# Minibinder changes against a Floricoccus LuxR family transcriptional regulator

The target is a LuxR family transcriptional regulator from Floricoccus, possibly a single domain of it.

Target sequence: MNGDRRKKLKEDYKNRMPEMGIVSFRSRHSNDVFVGISRDTQSVYNSNLFKLKMGNHSNKKMLELWNEYGDDAFDYKLEVKLKYDNPQDDQTRDLEDLLELYLEENPDVLKIDNR

Starting binder sequence: MKSKKKLLDKLEVLDKDFSESEIELVRRVIEMAKQGKSFTEIIKVLDPETEDDKDTRFYREAFRLIVEMKKEKKKQ

This is the structural model for those sequences.
């Protein structure tokens, strides 16, 4: 019974923990890939989608692709997952380091917040 | 060279808290980093699709070590 209870507790903890890491919008119609930091993968998707639909997204190239293809413009993916102990801790350093390394290893990708 | 020795010294401190298999895994991922393997490839080795029982502390320490190693290589 202790092993089953431990697994249950770990599952509850995991379900409480949003996915963090590096996310991408990958164009379905070109080789363009736009990446950024995410502290909640679903929240970042919804926020960017809202900005694209409203026409006020800061990334002009993403706007161009959205305006032409709409819902068919992008595939959204968690490229690198960050494991963390406590969502209340500050993961900023880890996330910034991840993004820096990802961009260095993938020089052709663009940032989502390409201002 | 000097960065490798510094990382191995840090690993020896961590060895007091981790199993032999965990330390061997860290040695493997350090070698992958030296060979120029991508961070994404290394992370897949460090966090394979397995049970949730893996020690998050071990993962976090190994992750931080690899990040530091990649940053040191960049400075050179």
């Amino acid at each position: 019974m202790n092993g089953d209870r431990r697994k249950k507790l770990k599952e509850d903890y995991k379900n409480r923990m949003p996915e963090m890491g590096i996310v991408s919008f990958r164009s379905r119609h070109s080789n363009d890939v736009f990446v950024g930091i995410s502290r909640d993968t679903q929240s970042v998707y919804n926020s960017n989608l809202f900005k694209l639909k409203m026409g006020n997204h800061s990334n002009k190239k993403m706007l161009e692709l959205w305006n032409e293809y709409g819902d068919d413009a992008f595939d959204y993916k968690l490229e690198v997952k960050l494991k963390y102990d406590n969502p209340q801790d500050d993961q900023t350093r880890d996330l910034e380091d991840l993004l820096e390394l990802y961009l260095e290893e993938n020089p052709d990708v663009l940032k989502i917040d390409n201002r | 060279m000097k960065s490798k020795k510094k990382l191995l010294d840090k690993l020896e401190v961590l060895d007091k808290d981790f199993s032999e298999s965990e330390i061997e895994l860290v040695r493997r991922v350090i070698e992958m980093a030296k060979q120029g393997k991508s961070f994404t490839e290394i992370i897949k080795v460090l966090d394979p699709e397995t049970e949730d029982d893996k020690d998050t502390r071990f993962y976090r320490e190994a992750f931080r070590l690899i990040v530091e190693m990649k940053k040191e290589k960049k400075k050179q």

Nothing here was measured; every structure and every effect on binding is a computed prediction.

## F39H + R60H

The modelled interface after F39H + R60H was plausibly far less stable, with no reliable pose. The binder's Phe39 had packed on target Leu98 and Leu101, while its Arg60 had hydrogen-bonded to the backbone of target Lys83 and formed a salt bridge with Asp94. Histidine is more polar than phenylalanine, shorter than arginine and mostly neutral, so either change could have hurt.

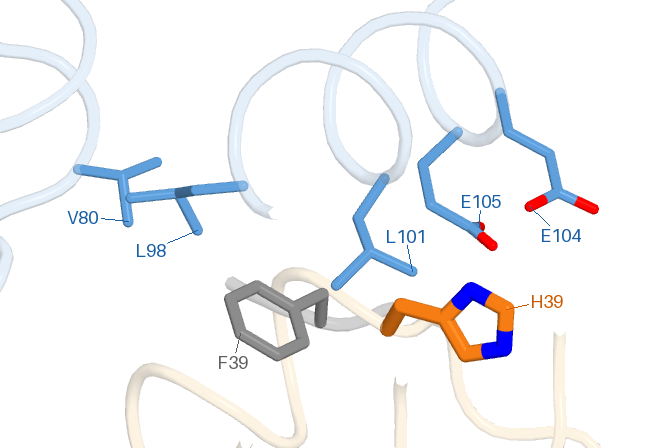
F39H near target Leu98, Leu101 and Glu105, with the old side chain gray, the new one orange and target residues blue. Throughout, dashed lines are the polar contacts of just the one model drawn; the discussion ignores those that don't recur across predictions.

## F63W + V67L

The F63W + V67L variant was a drop, predicted to bind far worse and lacking a convincing pose. On the binder's fourth helix, Phe63 had rested on target Leu82, Asp94 and Leu98, and Val67 on Asp97 and Leu101. Enlarging two residues one turn apart may have overfilled that space.

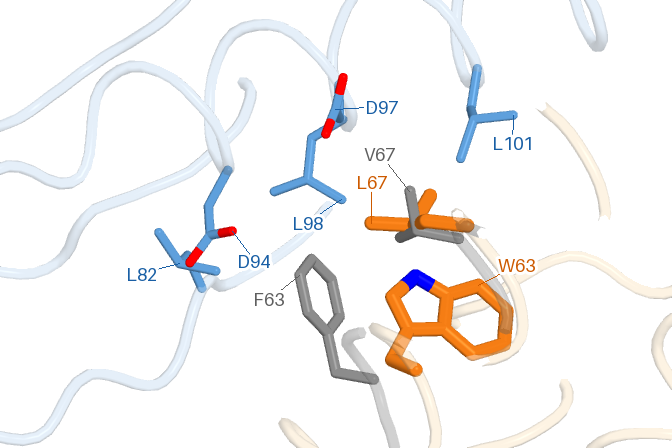
F63W + V67L overlaid on the earlier pose, near target Leu82, Asp94, Asp97, Leu98 and Leu101.

## F63Y + R64L + K71R

In the computational screen, F63Y + R64L + K71R was predicted to weaken binding sharply, leaving the pose uncertain. Binder Arg64 had formed salt bridges with target Asp94 and Asp97, and Lys71 with Asp97. Leucine gave up the charge at 64, arginine kept it at 71, and tyrosine added a hydroxyl at 63; their effects could not be separated.

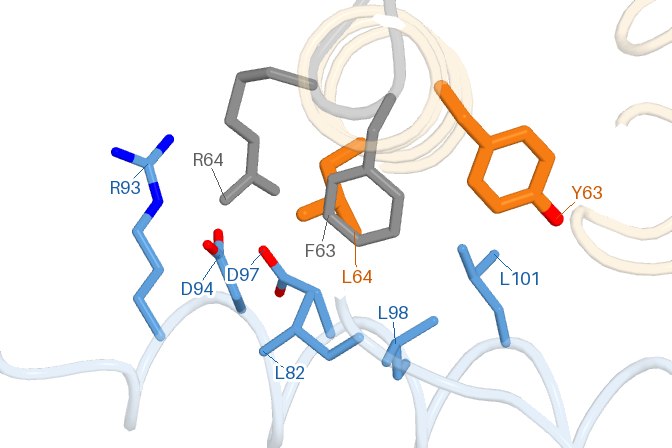
F63Y and R64L overlaid on the earlier pose, near target Leu82, Arg93, Asp94, Asp97 and Leu98.

## T56I

Making T56I in the starting binder sent predicted binding far down, and no dependable pose emerged. Binder Thr56, on the fourth helix, had only grazed target Tyr84 and Asp85. Those faint contacts did not explain so large a loss.

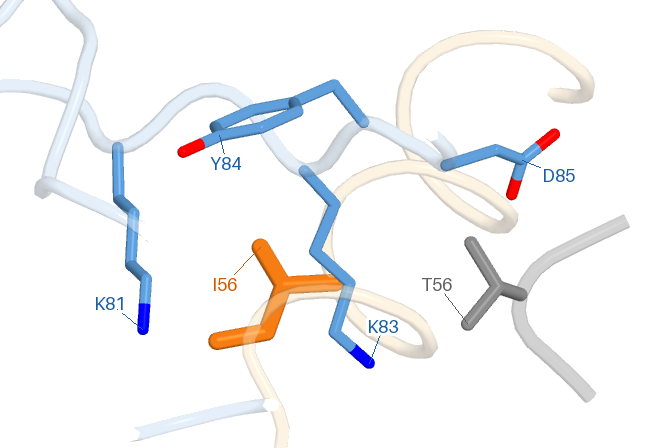
T56I overlaid on the earlier pose, near target Lys83, Tyr84 and Asp85.

## R60K

The modelled interface after R60K was plausibly about as stable as before. Binder Lys60 gave up arginine's links to the target's Lys83 backbone and Asp94, but formed a salt bridge with Asp85. A flexible cation could apparently find another acidic partner here. With nothing gained, the starting binder remained the working design.

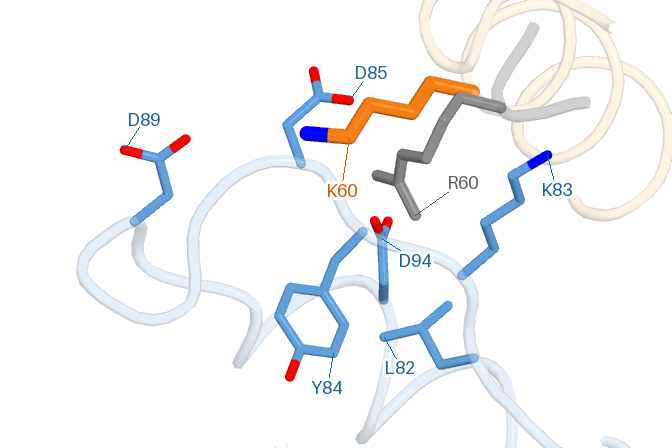
R60K near target Lys83, Asp85 and Asp94.

## F63Y

The F63Y variant was another drop, predicted to bind worse and without a trustworthy pose. The only addition was a hydroxyl on the binder ring that had lain against target Leu82, Asp94 and Leu98. Burying a polar group beside two leucines may have cost more than it returned.

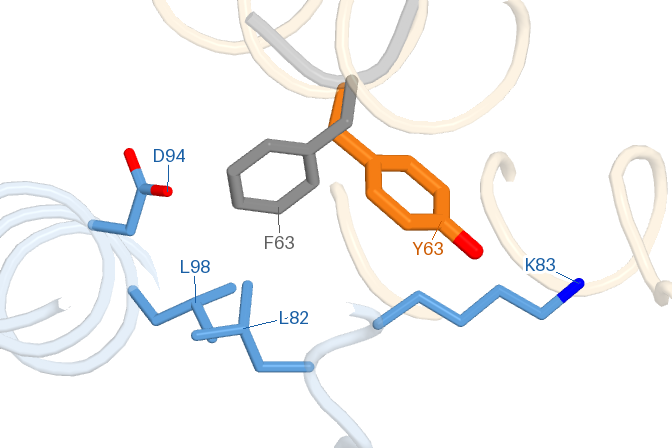
F63Y overlaid on the earlier pose, near target Leu82, Asp94 and Leu98.

## K54E + R64E + E68A

The screen predicted much weaker binding for K54E + R64E + E68A and could not place the binder reliably. Binder Lys54, in a loop, had only brushed target Lys83, and Glu68 had no lasting contact. The likeliest culprit, though not isolated, was Glu64, which put a negative charge where arginine had paired with target Asp94 and Asp97.

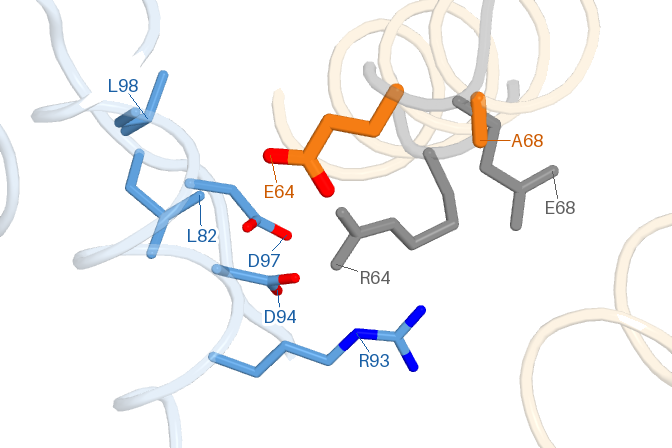
R64E and E68A overlaid on the earlier pose, near target Arg93, Asp94 and Asp97.

## F39M + F63Y + R64Y

With F39M + F63Y + R64Y, predicted binding fell steeply and the pose was unresolved. The binder lost its ring against target Leu98 and Leu101, along with the charge facing Asp94 and Asp97. F63Y had already hurt by itself, so this said little about the other two changes.

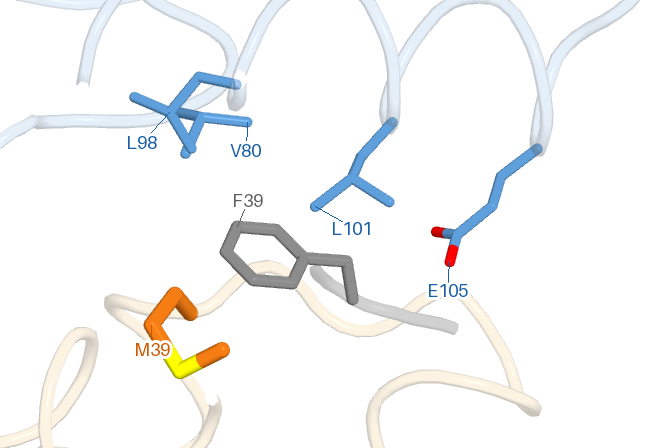
F39M overlaid on the earlier pose, near target Leu98, Leu101 and Glu105.

## T40I + D47N + T50N

The modelled interface after T40I + D47N + T50N was plausibly more stable, and this became the working design. On the binder's third helix, Thr40 had barely reached the target. Ile40 packed on target Val80, Leu101, Tyr102 and Glu105, with a backbone hydrogen bond to Glu105. Binder Asn47 exchanged aspartate's salt bridge with target Lys83 for a hydrogen bond to the Lys81 backbone, still leaning on Lys83. Position 50, in a loop, made no steady contact before or after.

Elsewhere, binder Ser38 gained a hydrogen bond to target Glu105, and Ile43 and Tyr59 picked up packing while Phe39, Phe63 and Val67 lost some. Filling a largely hydrophobic patch with isoleucine was an appealing explanation, but the three changes share the credit.

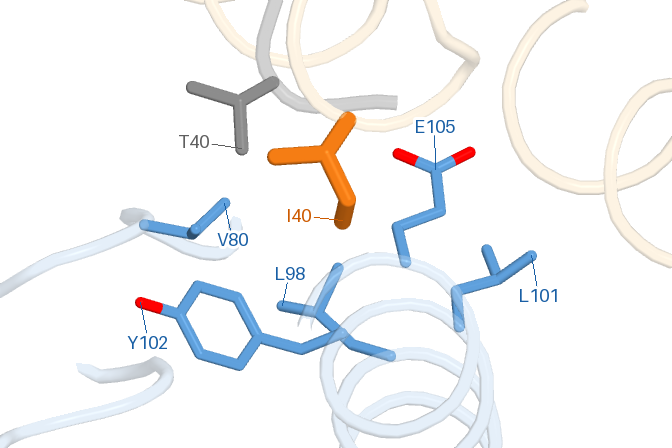
T40I near target Val80, Leu101, Tyr102 and Glu105.

## K44V + N47E + E51D

The K44V + N47E + E51D variant was dropped, with predicted binding worse than the working design's. Binder Lys44 had skimmed target Glu79 and Val80, Asn47 had bonded to the Lys81 backbone, and Glu51 had formed a salt bridge with Lys81 and packed on Lys83. None of the replacements held a steady contact, and some neighboring packing went too. Glutamate cannot donate a hydrogen bond as asparagine does, and aspartate may have been too short at 51.

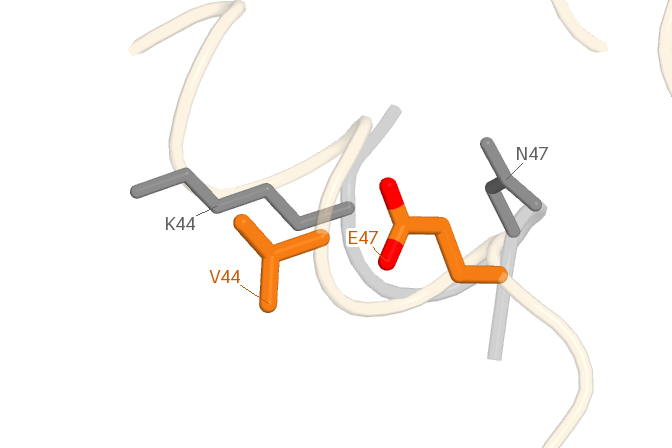
N47E and K44V with the old binder overlaid on the new pose, and no target residue near enough to draw.

## K70Y

In the screen, K70Y was predicted to strengthen binding, and it was carried forward. Binder Lys70 had packed on target Leu101 and Glu104, with a salt bridge to the latter. Tyr70 kept only the Leu101 contact, suggesting that a broad ring on this leucine was worth more than an exposed ion pair. Binder Phe39, Phe63 and Val67 regained their packing on target leucines, while Ile40 and Ile43 lost some, so the benefit may have included a subtle reseating.

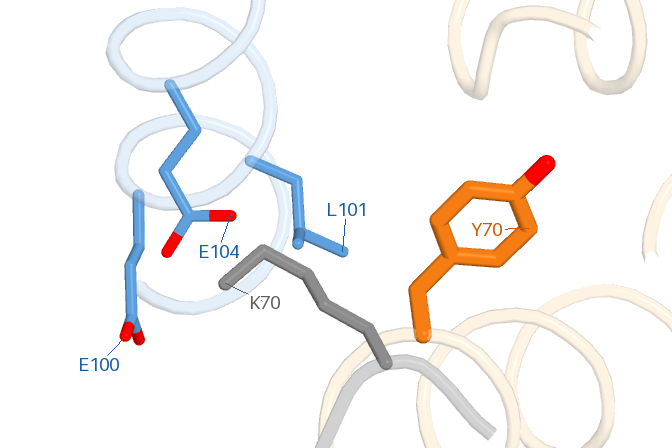
K70Y near target Glu100, Leu101 and Glu104.

## I43L + K54Y + T56V

Making I43L + K54Y + T56V left predicted binding about where it was, so the working design stood. Binder Leu43 and Tyr54 barely met the target. Val56 extended threonine's packing on target Lys83 to Tyr84 and Asp85, but binder Asn47 lost its bond to the Lys81 backbone. The gain and loss may have cancelled.

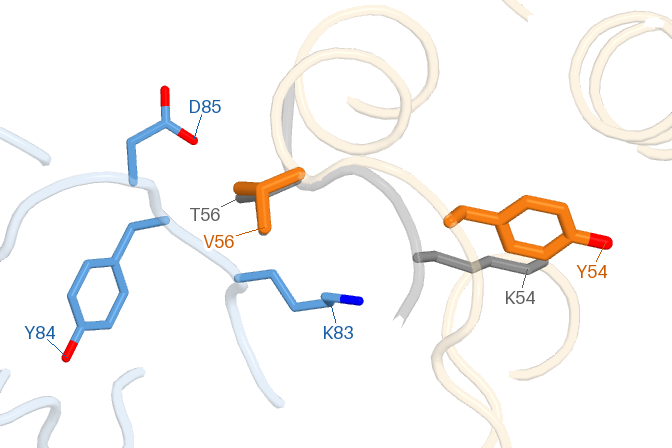
T56V and K54Y near target Lys83, Tyr84 and Asp85.

## P48A + T56I

The modelled interface after P48A + T56I was plausibly more stable, making this the working design. Binder Ile56 packed on target Asp85 as well as Lys83, and Asn50 gained a backbone hydrogen bond to Lys83. Binder Ile40 added packing on target Leu101 and Glu105, while Phe39, Tyr59 and Val67 each shed some.

Binder position 48 had no steady target contact either way, but replacing proline may have relaxed the end of the third helix and the following loop. T56I alone had fared very badly in the starting binder, so its value probably depended on P48A or the earlier changes.

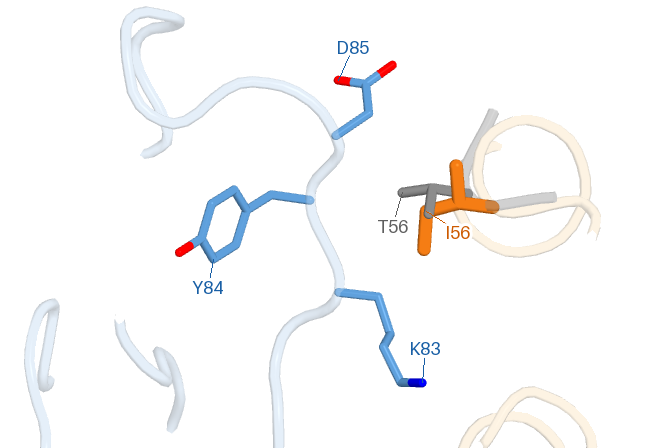
T56I near target Lys83, Tyr84 and Asp85.

## R60K + F63Y + Y70H

The R60K + F63Y + Y70H variant was a drop, predicted to bind worse. Binder Lys60 again turned to target Asp85, abandoning Lys83, Tyr84 and Asp94. His70 kept the packing on target Glu100, Leu101 and Glu104 that Tyr70 had by then acquired, but lost its hydrogen bond to Glu100. Binder Tyr63 kept its packing and added hydrogen bonds to the backbone of target Asp94 and Leu98, and Tyr59 gained contacts with Lys83. New hydrogen bonds did not guarantee a gain, perhaps because buried polar groups must first give up water.

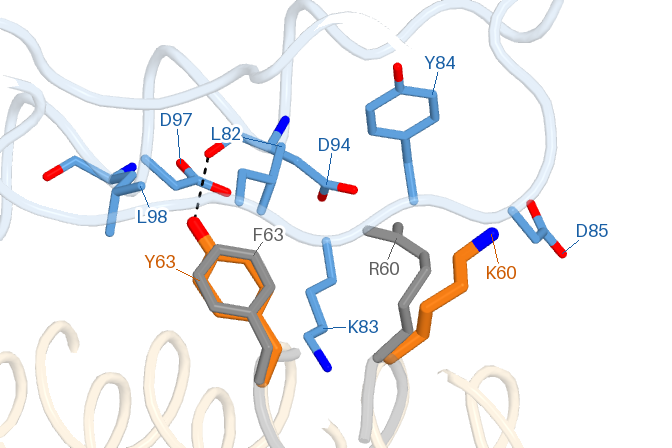
F63Y and R60K near target Lys83, Asp85, Asp94 and Leu98.

## R57H + R60I + V67D

The screen predicted far weaker binding for R57H + R60I + V67D, with no credible pose. Binder Arg57 had only grazed target Asp85, but Ile60 could not reproduce arginine's polar bonds, and Asp67 placed an acid where valine had packed on target Asp97. Lost attraction and new repulsion probably both contributed.

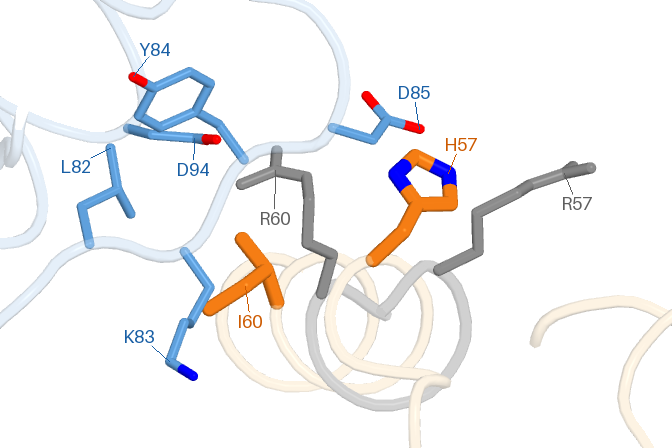
R60I and R57H overlaid on the earlier pose, near target Lys83, Asp85 and Asp94.

## I40Q + R57Q + K74S

With I40Q + R57Q + K74S, predicted binding dropped heavily and the pose became uncertain. Binder Gln40 put a polar amide where isoleucine had covered target Val80, Leu101 and Tyr102. Ser74 could not keep lysine's salt bridge to target Glu100, and position 57 had been marginal. The result fitted a need for hydrophobic bulk at 40 without isolating it.

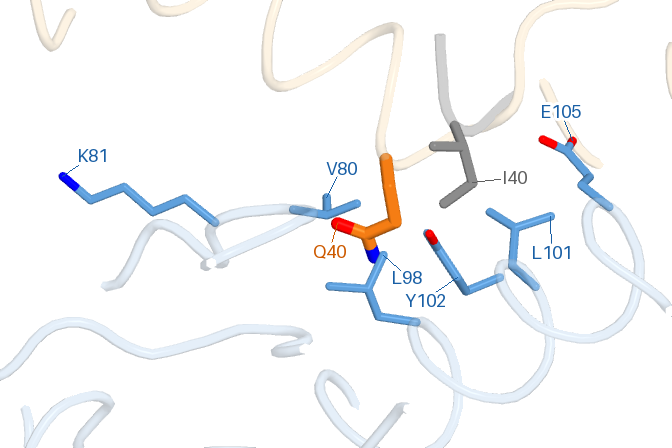
I40Q overlaid on the earlier pose, near target Val80, Leu101, Tyr102 and Glu105.

## V67T

The modelled interface after V67T was plausibly less stable. Binder Thr67 packed on target Asp97 just as valine had, so the contacts did not explain the loss. The two are nearly the same shape, which suggests that a hydroxyl was unwelcome in this sheltered spot.

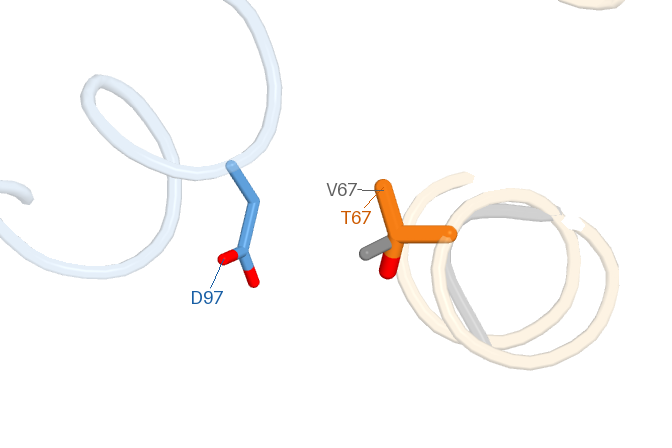
V67T beside target Asp97.

## F39M + R57S + R60N

The F39M + R57S + R60N variant was dropped, with weaker predicted binding. Binder Met39 preserved the contacts with target Leu101 and Glu105, Ser57 remained peripheral, and Asn47 gained a backbone hydrogen bond to target Lys83. The clearest loss was at binder position 60, where the short, neutral asparagine only skimmed target Lys83 and Tyr84 and made no salt bridge with Asp94.

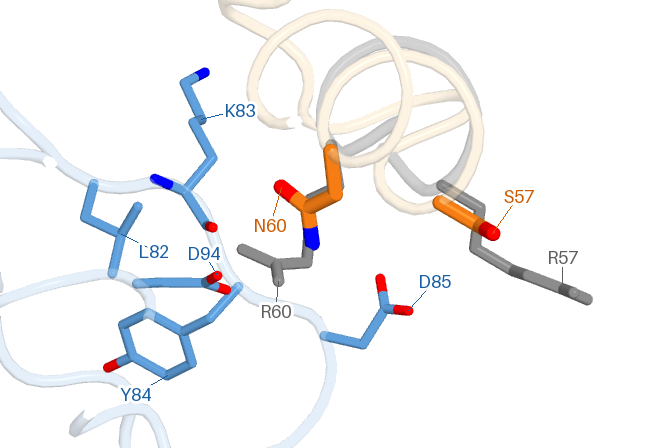
R60N and R57S near target Lys83, Tyr84, Asp85 and Asp94.

## F39Y + R64L

In the screen, F39Y + R64L was predicted to leave binding about unchanged, and it was not adopted. Binder Tyr39 kept the packing on target Leu101 and the backbone hydrogen bond to Glu105. Leu64 lost the salt bridges to target Asp94 and Asp97, but also removed a positive charge from beside Arg93. That relief may have offset the loss; in this background, Arg64 looked dispensable.

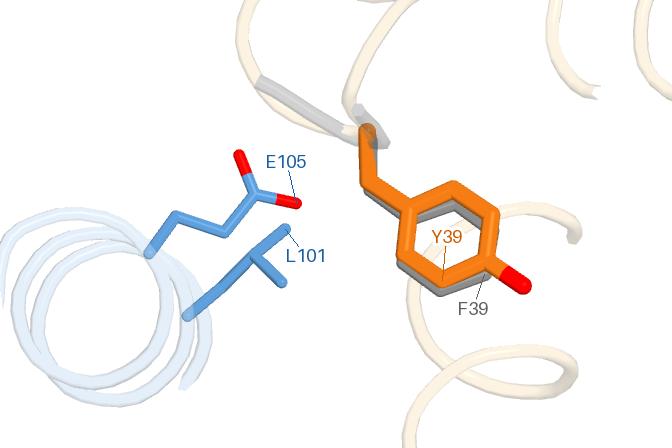
F39Y near target Leu101 and Glu105.

## What this target wants from a binder

The best design carried T40I + D47N + P48A + T50N + T56I + K70Y. It was predicted to bind far better than the starting binder, with a confidently modelled interface.

Final binder sequence: MKSKKKLLDKLEVLDKDFSESEIELVRRVIEMAKQGKSFIEIIKVLNAENEDDKDIRFYREAFRLIVEMYKEKKKQ

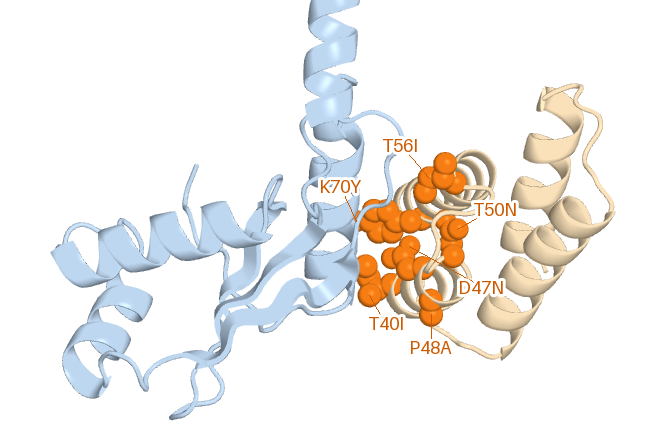
The whole final complex, with the target pale blue, the binder pale orange and side chains that differ from the start as orange spheres.

The predictions favored hydrophobic cover over the target's Val80, Leu82, Leu98, Leu101 and Tyr102. In the binder, that meant isoleucine at 40, phenylalanine at 63, tyrosine at 70 and a large, mostly nonpolar residue at 39, with valine at 67 against target Asp97. Binder residues 38 to 40 also hydrogen-bonded to target Glu105.

Along the target's Lys81 to Asp85 stretch, they favored binder Asn47 and Arg60 bonding to the backbone, supported by Asn50's backbone and Asp53's salt bridge to Lys83. Ile56 suited this edge only in the later background, alongside Ala48. Binder position 60 appeared to need a long cation, with lysine tolerated in the starting binder. Binder Arg64, Lys71 and Lys74 met the target's acidic Asp94, Asp97 and Glu100, although the charge at 64 seemed optional.

The predictions argued most directly against a hydroxyl at binder positions 63 or 67. On the weaker evidence of combined changes, they also disfavored enlarging both together, a polar residue at 40, a neutral one at 60, and acids at 64 or 67 facing the target's aspartates.